Mutations in a nanobody designed against a Prevotella START-like protein

Target, a START-like domain-containing protein from unclassified Prevotella: MKKEKITIEHLLSSNSPSIIWDIVGTVHGWACWLADEVTQDQDEITFVWGKVWSHHEIRKAKLISCKNFNAIRIRWEDEEDLEAFVEIKMERTDLTGHYMLIITDFAEPNDMEQLENIWQDNLTRLHQATGL

Starting nanobody, numbered sequentially rather than by an antibody scheme: QVQLVESGGGLVQAGGSLRLSCAASRSLLFLLAIGWYRQAPGKQRELVADITSRGKTNYADSVKGRFTIARDNAKNTAYLQMNSLKPEDTAVYYCNALDPGSKGSDLWGQGTQVTVSS

None of these nanobodies has been made or assayed, and all structures and effects on binding are predictions.

Step 1. G101Y places a tyrosine in CDR3, where the glycine only grazes the target's helical residues I118, D121 and N122. By the model, the mutant is much less likely to bind than the starting design, which remains the baseline. No reliable pose emerges. The loop may lie too close to the helix to admit a ring.

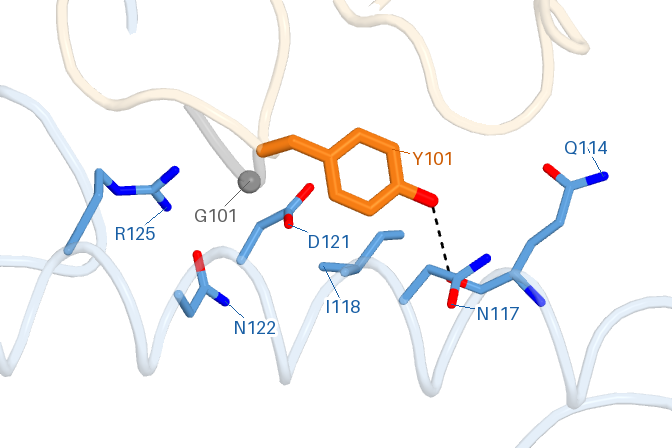
G101Y near target I118, D121, N122 and R125, with the old side chain in gray, the new one in orange and target residues in blue. Only one of the repeated predictions is pictured each time, with dashes for its possible hydrogen bonds; the description keeps to bonds found in a majority of the models.

Step 2. G101P replaces the same lightly touching glycine with proline. Binding is predicted to be far less likely, and the mutation is dropped. The pose is again uncertain. Proline is compact but restricts the backbone, so glycine's flexibility may matter as well as its size.

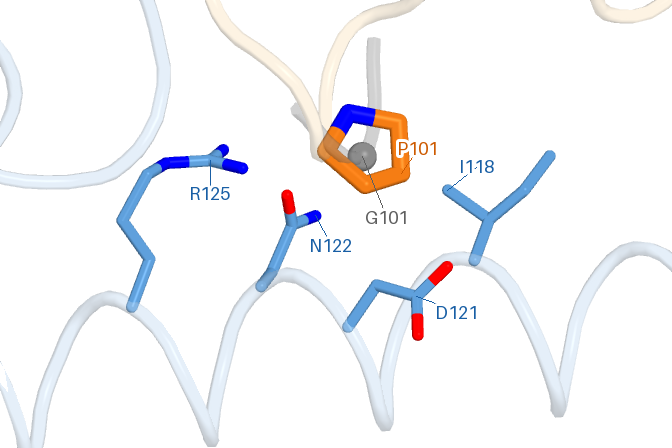
G101P with target I118, D121, N122 and R125.

Step 3. K103W changes a CDR3 lysine that hydrogen-bonds to the backbone of target A31 and lies against target A35, D36 and R125. The model finds this variant much less likely to bind, so the lysine stays. The complex cannot be placed with confidence. A rigid indole probably cannot imitate a slender chain that reaches a backbone carbonyl with its charged tip.

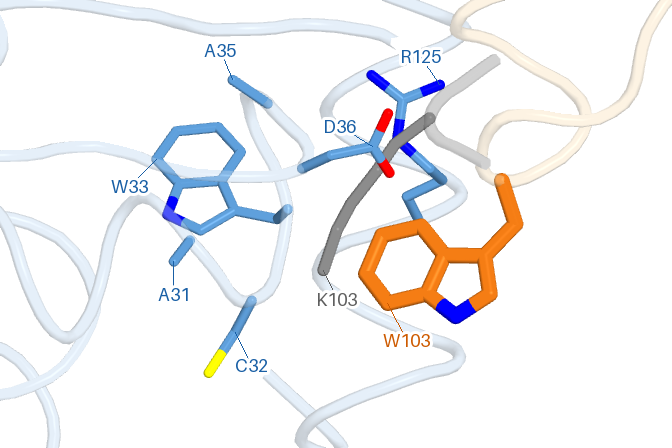
K103W with target A31, A35, D36 and R125.

Step 4. A33S adds a hydroxyl to a CDR1 alanine that rests on target H55 and H56 and makes a backbone hydrogen bond to target E57. The result is more likely to bind, by the model, and becomes the baseline. Serine keeps the same contacts, so they do not explain the gain, although a small polar group plausibly suits these polar neighbors.

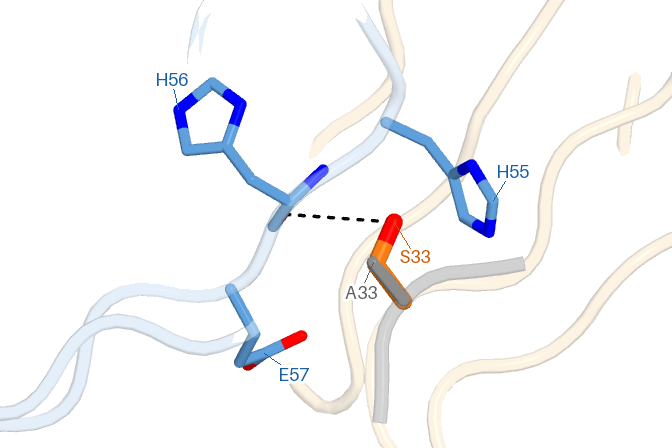
A33S with target H55, H56 and E57.

Step 5. F30L/S33Y/P100Y alters two CDR1 residues and one in CDR3. The phenylalanine packs against target D111, Q114, L115 and I118, and the serine sits on target H55 and H56 while bonding to E57. The proline contacts target I118 and makes a backbone hydrogen bond to N122. The predicted chance of binding falls sharply, and the baseline stands. There is no dependable pose, and this step alone cannot assign the loss to any one mutation.

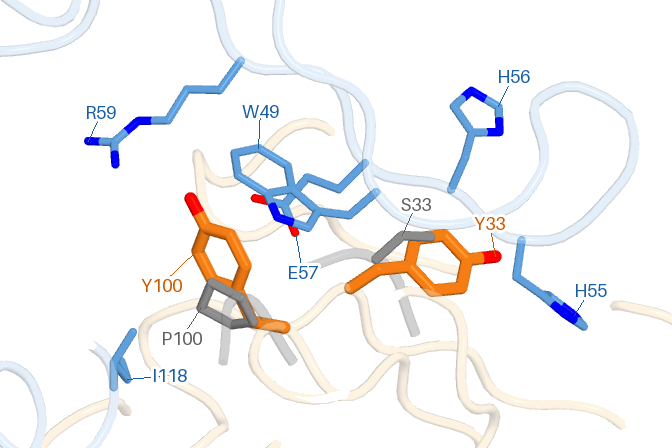
P100Y and S33Y with target W49, H55, H56, E57 and I118.

Step 6. F30R/I34H/T52R replaces the same phenylalanine, a CDR1 isoleucine that grazes target H55, and a CDR2 threonine that grazes target H56 and E57. Together they leave the nanobody far less likely to bind in the model, and none is kept. Binder R30 forms salt bridges with target E108 and D111, while binder H34 remains peripheral. Binder R52 packs on target H55 and H56 and bonds to the H56 backbone. However, binder L32 leaves target W49 and E57, and binder R26 loses its packing on target I118. The new polar contacts may not repay the lost packing.

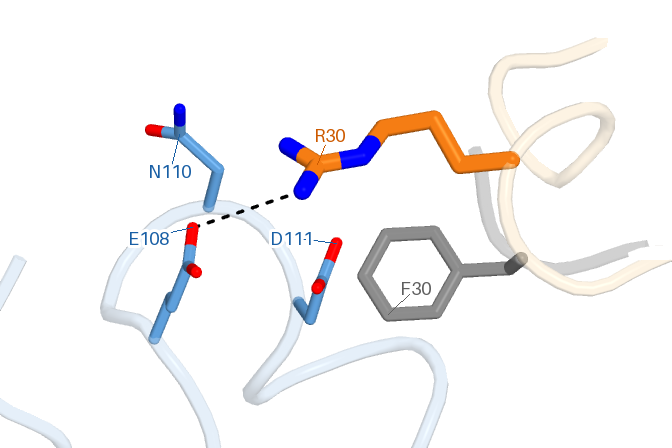
F30R with target E108, N110 and D111, the old binder being superimposed on the new pose.

Step 7. F30L now comes alone, shrinking the side chain that covers target D111, Q114, L115 and I118. The model rates it more likely to bind, and it joins A33S in the baseline. Leucine keeps these contacts except L115, and binder S27 gains a hydrogen bond to target D111. In CDR3, P100 loses its backbone bond to target N122, and K103 no longer packs on target D36. A smaller nonpolar residue may let CDR1 settle better against the helix.

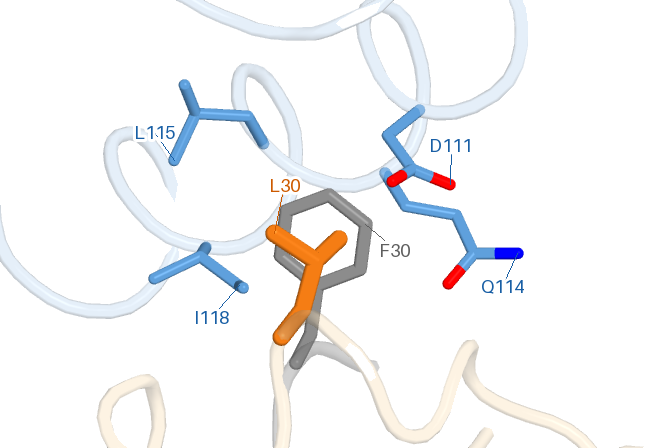
F30L with target D111, Q114, L115 and I118.

Step 8. S33Y enlarges the CDR1 serine, which here packs on target H56 and bonds through its backbone to target E57. This makes binding much less likely by the model, and serine is retained. No credible pose is found. Since alanine and serine both fit, the position probably lacks room for a ring, which could by itself account for step 5.

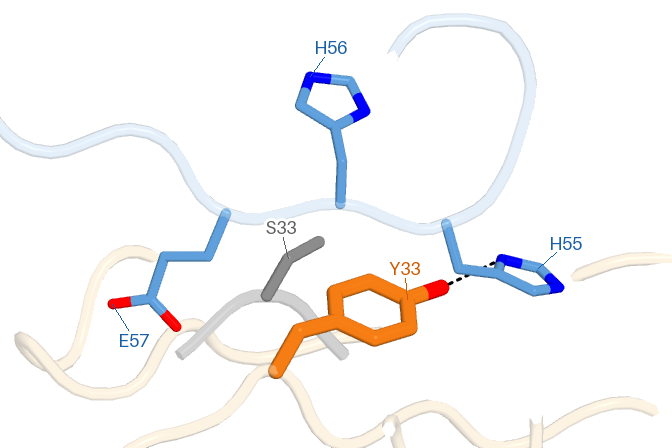
S33Y with target H55, H56 and E57.

Step 9. P100I exchanges the CDR3 proline, which lies against target I118, for another nonpolar residue. The mutant is predicted to be far less likely to bind and is set aside. Its pose is unresolved. Nonpolar character alone seems insufficient, perhaps because the proline ring also shapes the loop.

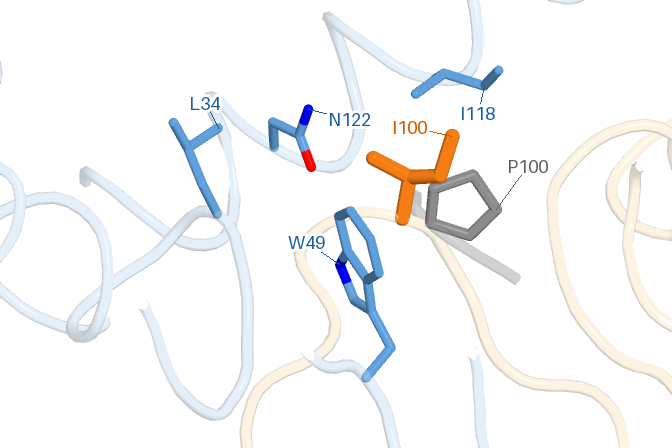
P100I with target L34, W49, I118 and N122.

Step 10. D50V removes the charge from a CDR2 aspartate that packs on target H55. By the model this design is less likely to bind, and the baseline is unchanged. Valine still touches H55, but binder S33 loses target H56 and binder L47 loses target S54. A carboxylate may be the better neighbor for the histidine, helping to seat the target loop that carries it.

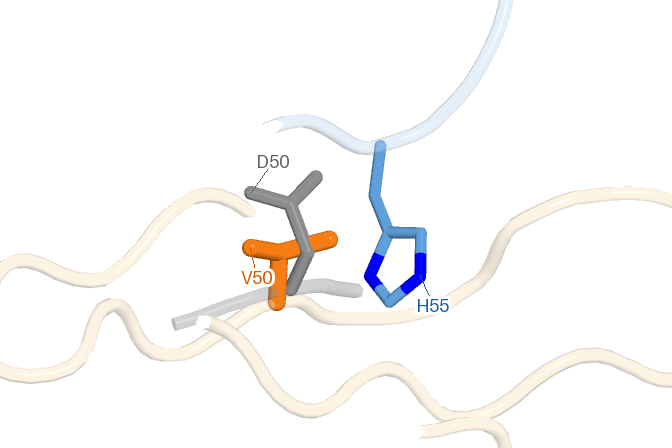
D50V with target H55.

Step 11. N96G strips the side chain from a CDR3 asparagine that packs on target H55 and hydrogen-bonds to it through both backbone and side chain. Binding becomes much less likely in the model, so the asparagine stays. Glycine hardly reaches H55, and binder L47 again loses target S54. The amide appears to be important for holding this histidine.

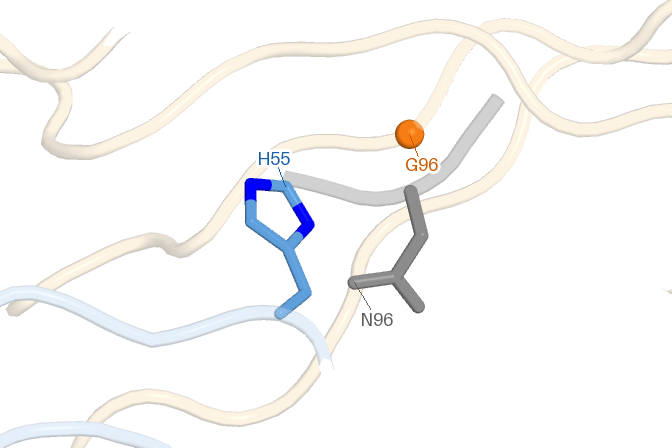
N96G with target H55.

Step 12. G101H returns to the CDR3 glycine, which in the current baseline makes a backbone hydrogen bond to target R125. The model judges the variant far less likely to bind, and it is discarded. Histidine keeps that bond, packs on target N117, I118 and D121, and hydrogen-bonds to D121, while binder R26 loses its packing on I118. Even a side chain that finds partners may crowd its neighbors or strain a turn suited to glycine.

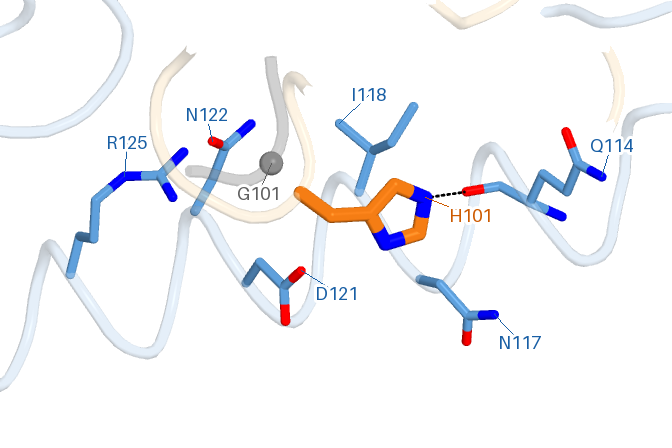
G101H with target N117, I118, D121 and R125.

Step 13. S27R/A97V/S102N changes a CDR1 serine that hydrogen-bonds to target D111 and, through its backbone, to Q114. It also changes a CDR3 alanine and serine that only brush target H55 and R125, respectively. The combination is more likely to bind, by the model, and is the new baseline. Binder R27 forms a salt bridge with target D111 and packs on Q114 while keeping the backbone bond, whereas binder V97 and N102 remain marginal. Binder P100 regains its packing on target W49 and its bond to N122, and binder K103 reaches target L34, though binder R54 loses its packing on target D78. The salt bridge is a plausible contributor, but no variant separates the three mutations.

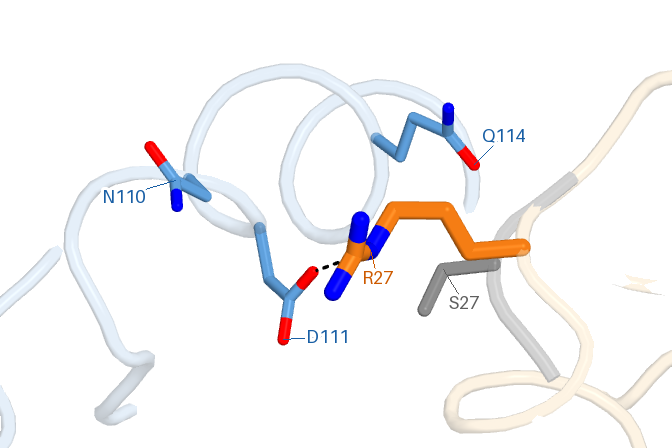
S27R with target N110, D111 and Q114.

Step 14. G101Y is applied to the updated baseline, in which the glycine still bonds to target R125. As in step 1, the predicted likelihood of binding drops steeply, and glycine is kept. No pose can be trusted, suggesting that the intervening mutations have not made this position more tolerant.

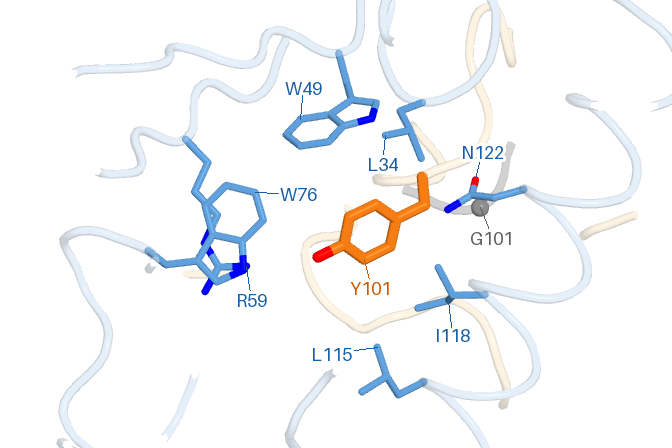
G101Y with target L34, W49, L115, I118 and N122.

Step 15. P100I is also repeated, now replacing a proline that packs on target W49 and I118 and makes a backbone bond to N122. The model finds the mutant much less likely to bind, and it is not carried forward. Isoleucine retains only the I118 contact. Elsewhere, binder R26 loses its packing on target I118 and binder L30 leaves target D111. Binder K103 shifts from target L34 to D36, and binder R54 approaches the like-charged target R59. Such scattered changes suggest that proline helps set the position of the whole nanobody.

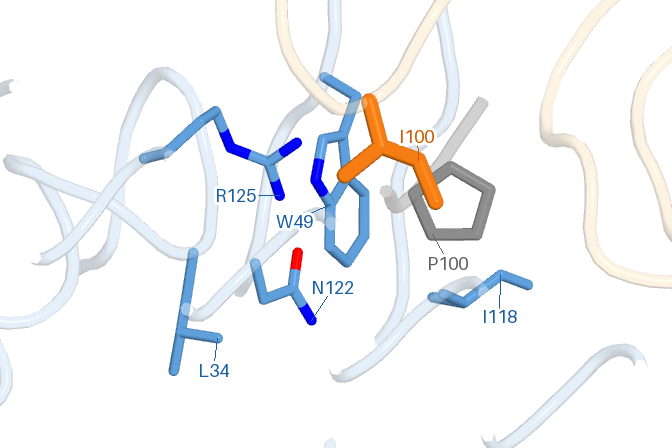
P100I with target L34, W49, I118, N122 and R125.

Step 16. N102K puts a positive charge at a CDR3 position that barely meets target N122 and R125. This variant is far less likely to bind according to the model, and the asparagine remains. Lysine only skims target D121 and R125, with no salt bridge. Binder R26 loses its packing on target I118, P100 its bond to target N122, and K103 its contact with target W33. A long cation near R125 may disturb the loop, since the small, neutral serine and asparagine are both accommodated.

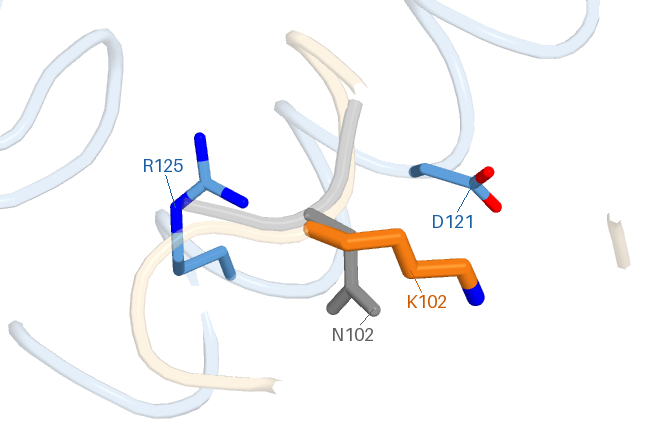
N102K with target D121 and R125.

Step 17. L30E/I34T/T52H replaces the CDR1 leucine on target D111, Q114 and I118, along with the isoleucine near target H55 and the threonine near target H56 and E57. Modelled binding is much less likely, and the baseline holds. The pose is not reliably defined. Glutamate beside target D111 and the nonpolar I118 is a plausible liability, but its effect is not isolated.

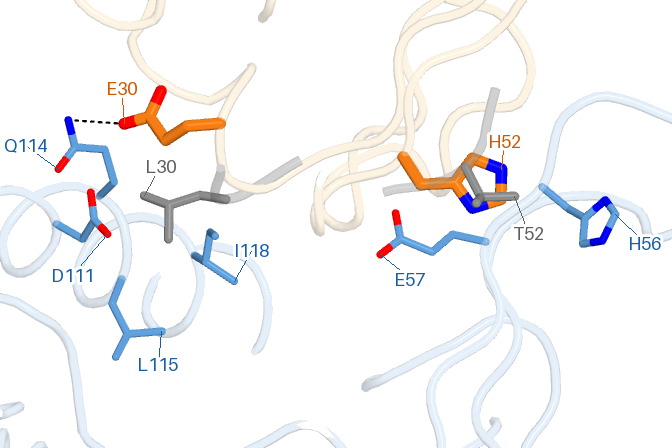
L30E and T52H with target H56, E57, D111, Q114 and I118.

The best design comes from step 13 and carries S27R/F30L/A33S/A97V/S102N. It has a confidently predicted interface and, by the model, is far more likely to bind than the starting nanobody.

Final sequence: QVQLVESGGGLVQAGGSLRLSCAASRRLLLLLSIGWYRQAPGKQRELVADITSRGKTNYADSVKGRFTIARDNAKNTAYLQMNSLKPEDTAVYYCNVLDPGNKGSDLWGQGTQVTVSS

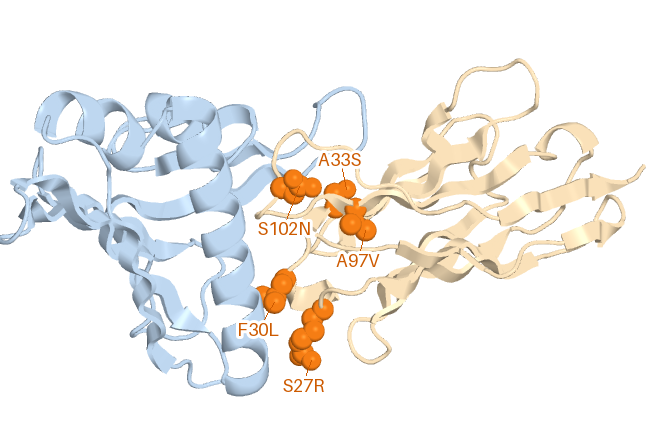
The final complex, with the target in pale blue, the binder in pale orange and the side chains that differ from the start as orange spheres.

The predictions favor a binder that holds both the target's H55–E57 segment and its helical surface from D111 to R125. Around target H55, they favor polar side chains at binder N96 and D50, supported by the unmutated Y37, L47 and L98. Position 33 should be small, preferably serine, which in the final design also hydrogen-bonds to the backbone of target H56. Binder L32 packs on target W49 and E57, S53 bonds to target E57, and R54 pairs with target D78, though none of these was varied.

Along the helix, the model prefers leucine to phenylalanine at binder position 30. Binder R26 and R27 form salt bridges with target D121 and D111, respectively, with R27 supported only as part of a combined change. In CDR3, the predictions favor proline at 100, glycine at 101, a small neutral residue at 102, and lysine at 103 reaching the backbone of target A31. They disfavor bulky rings at 33, 101 and 103, proline at 101, isoleucine at 100, lysine at 102, and loss of the polar groups at 50 and 96. Charged residues at 30 appear only in unfavorable combinations, and added contacts are no sure gain when existing packing is lost.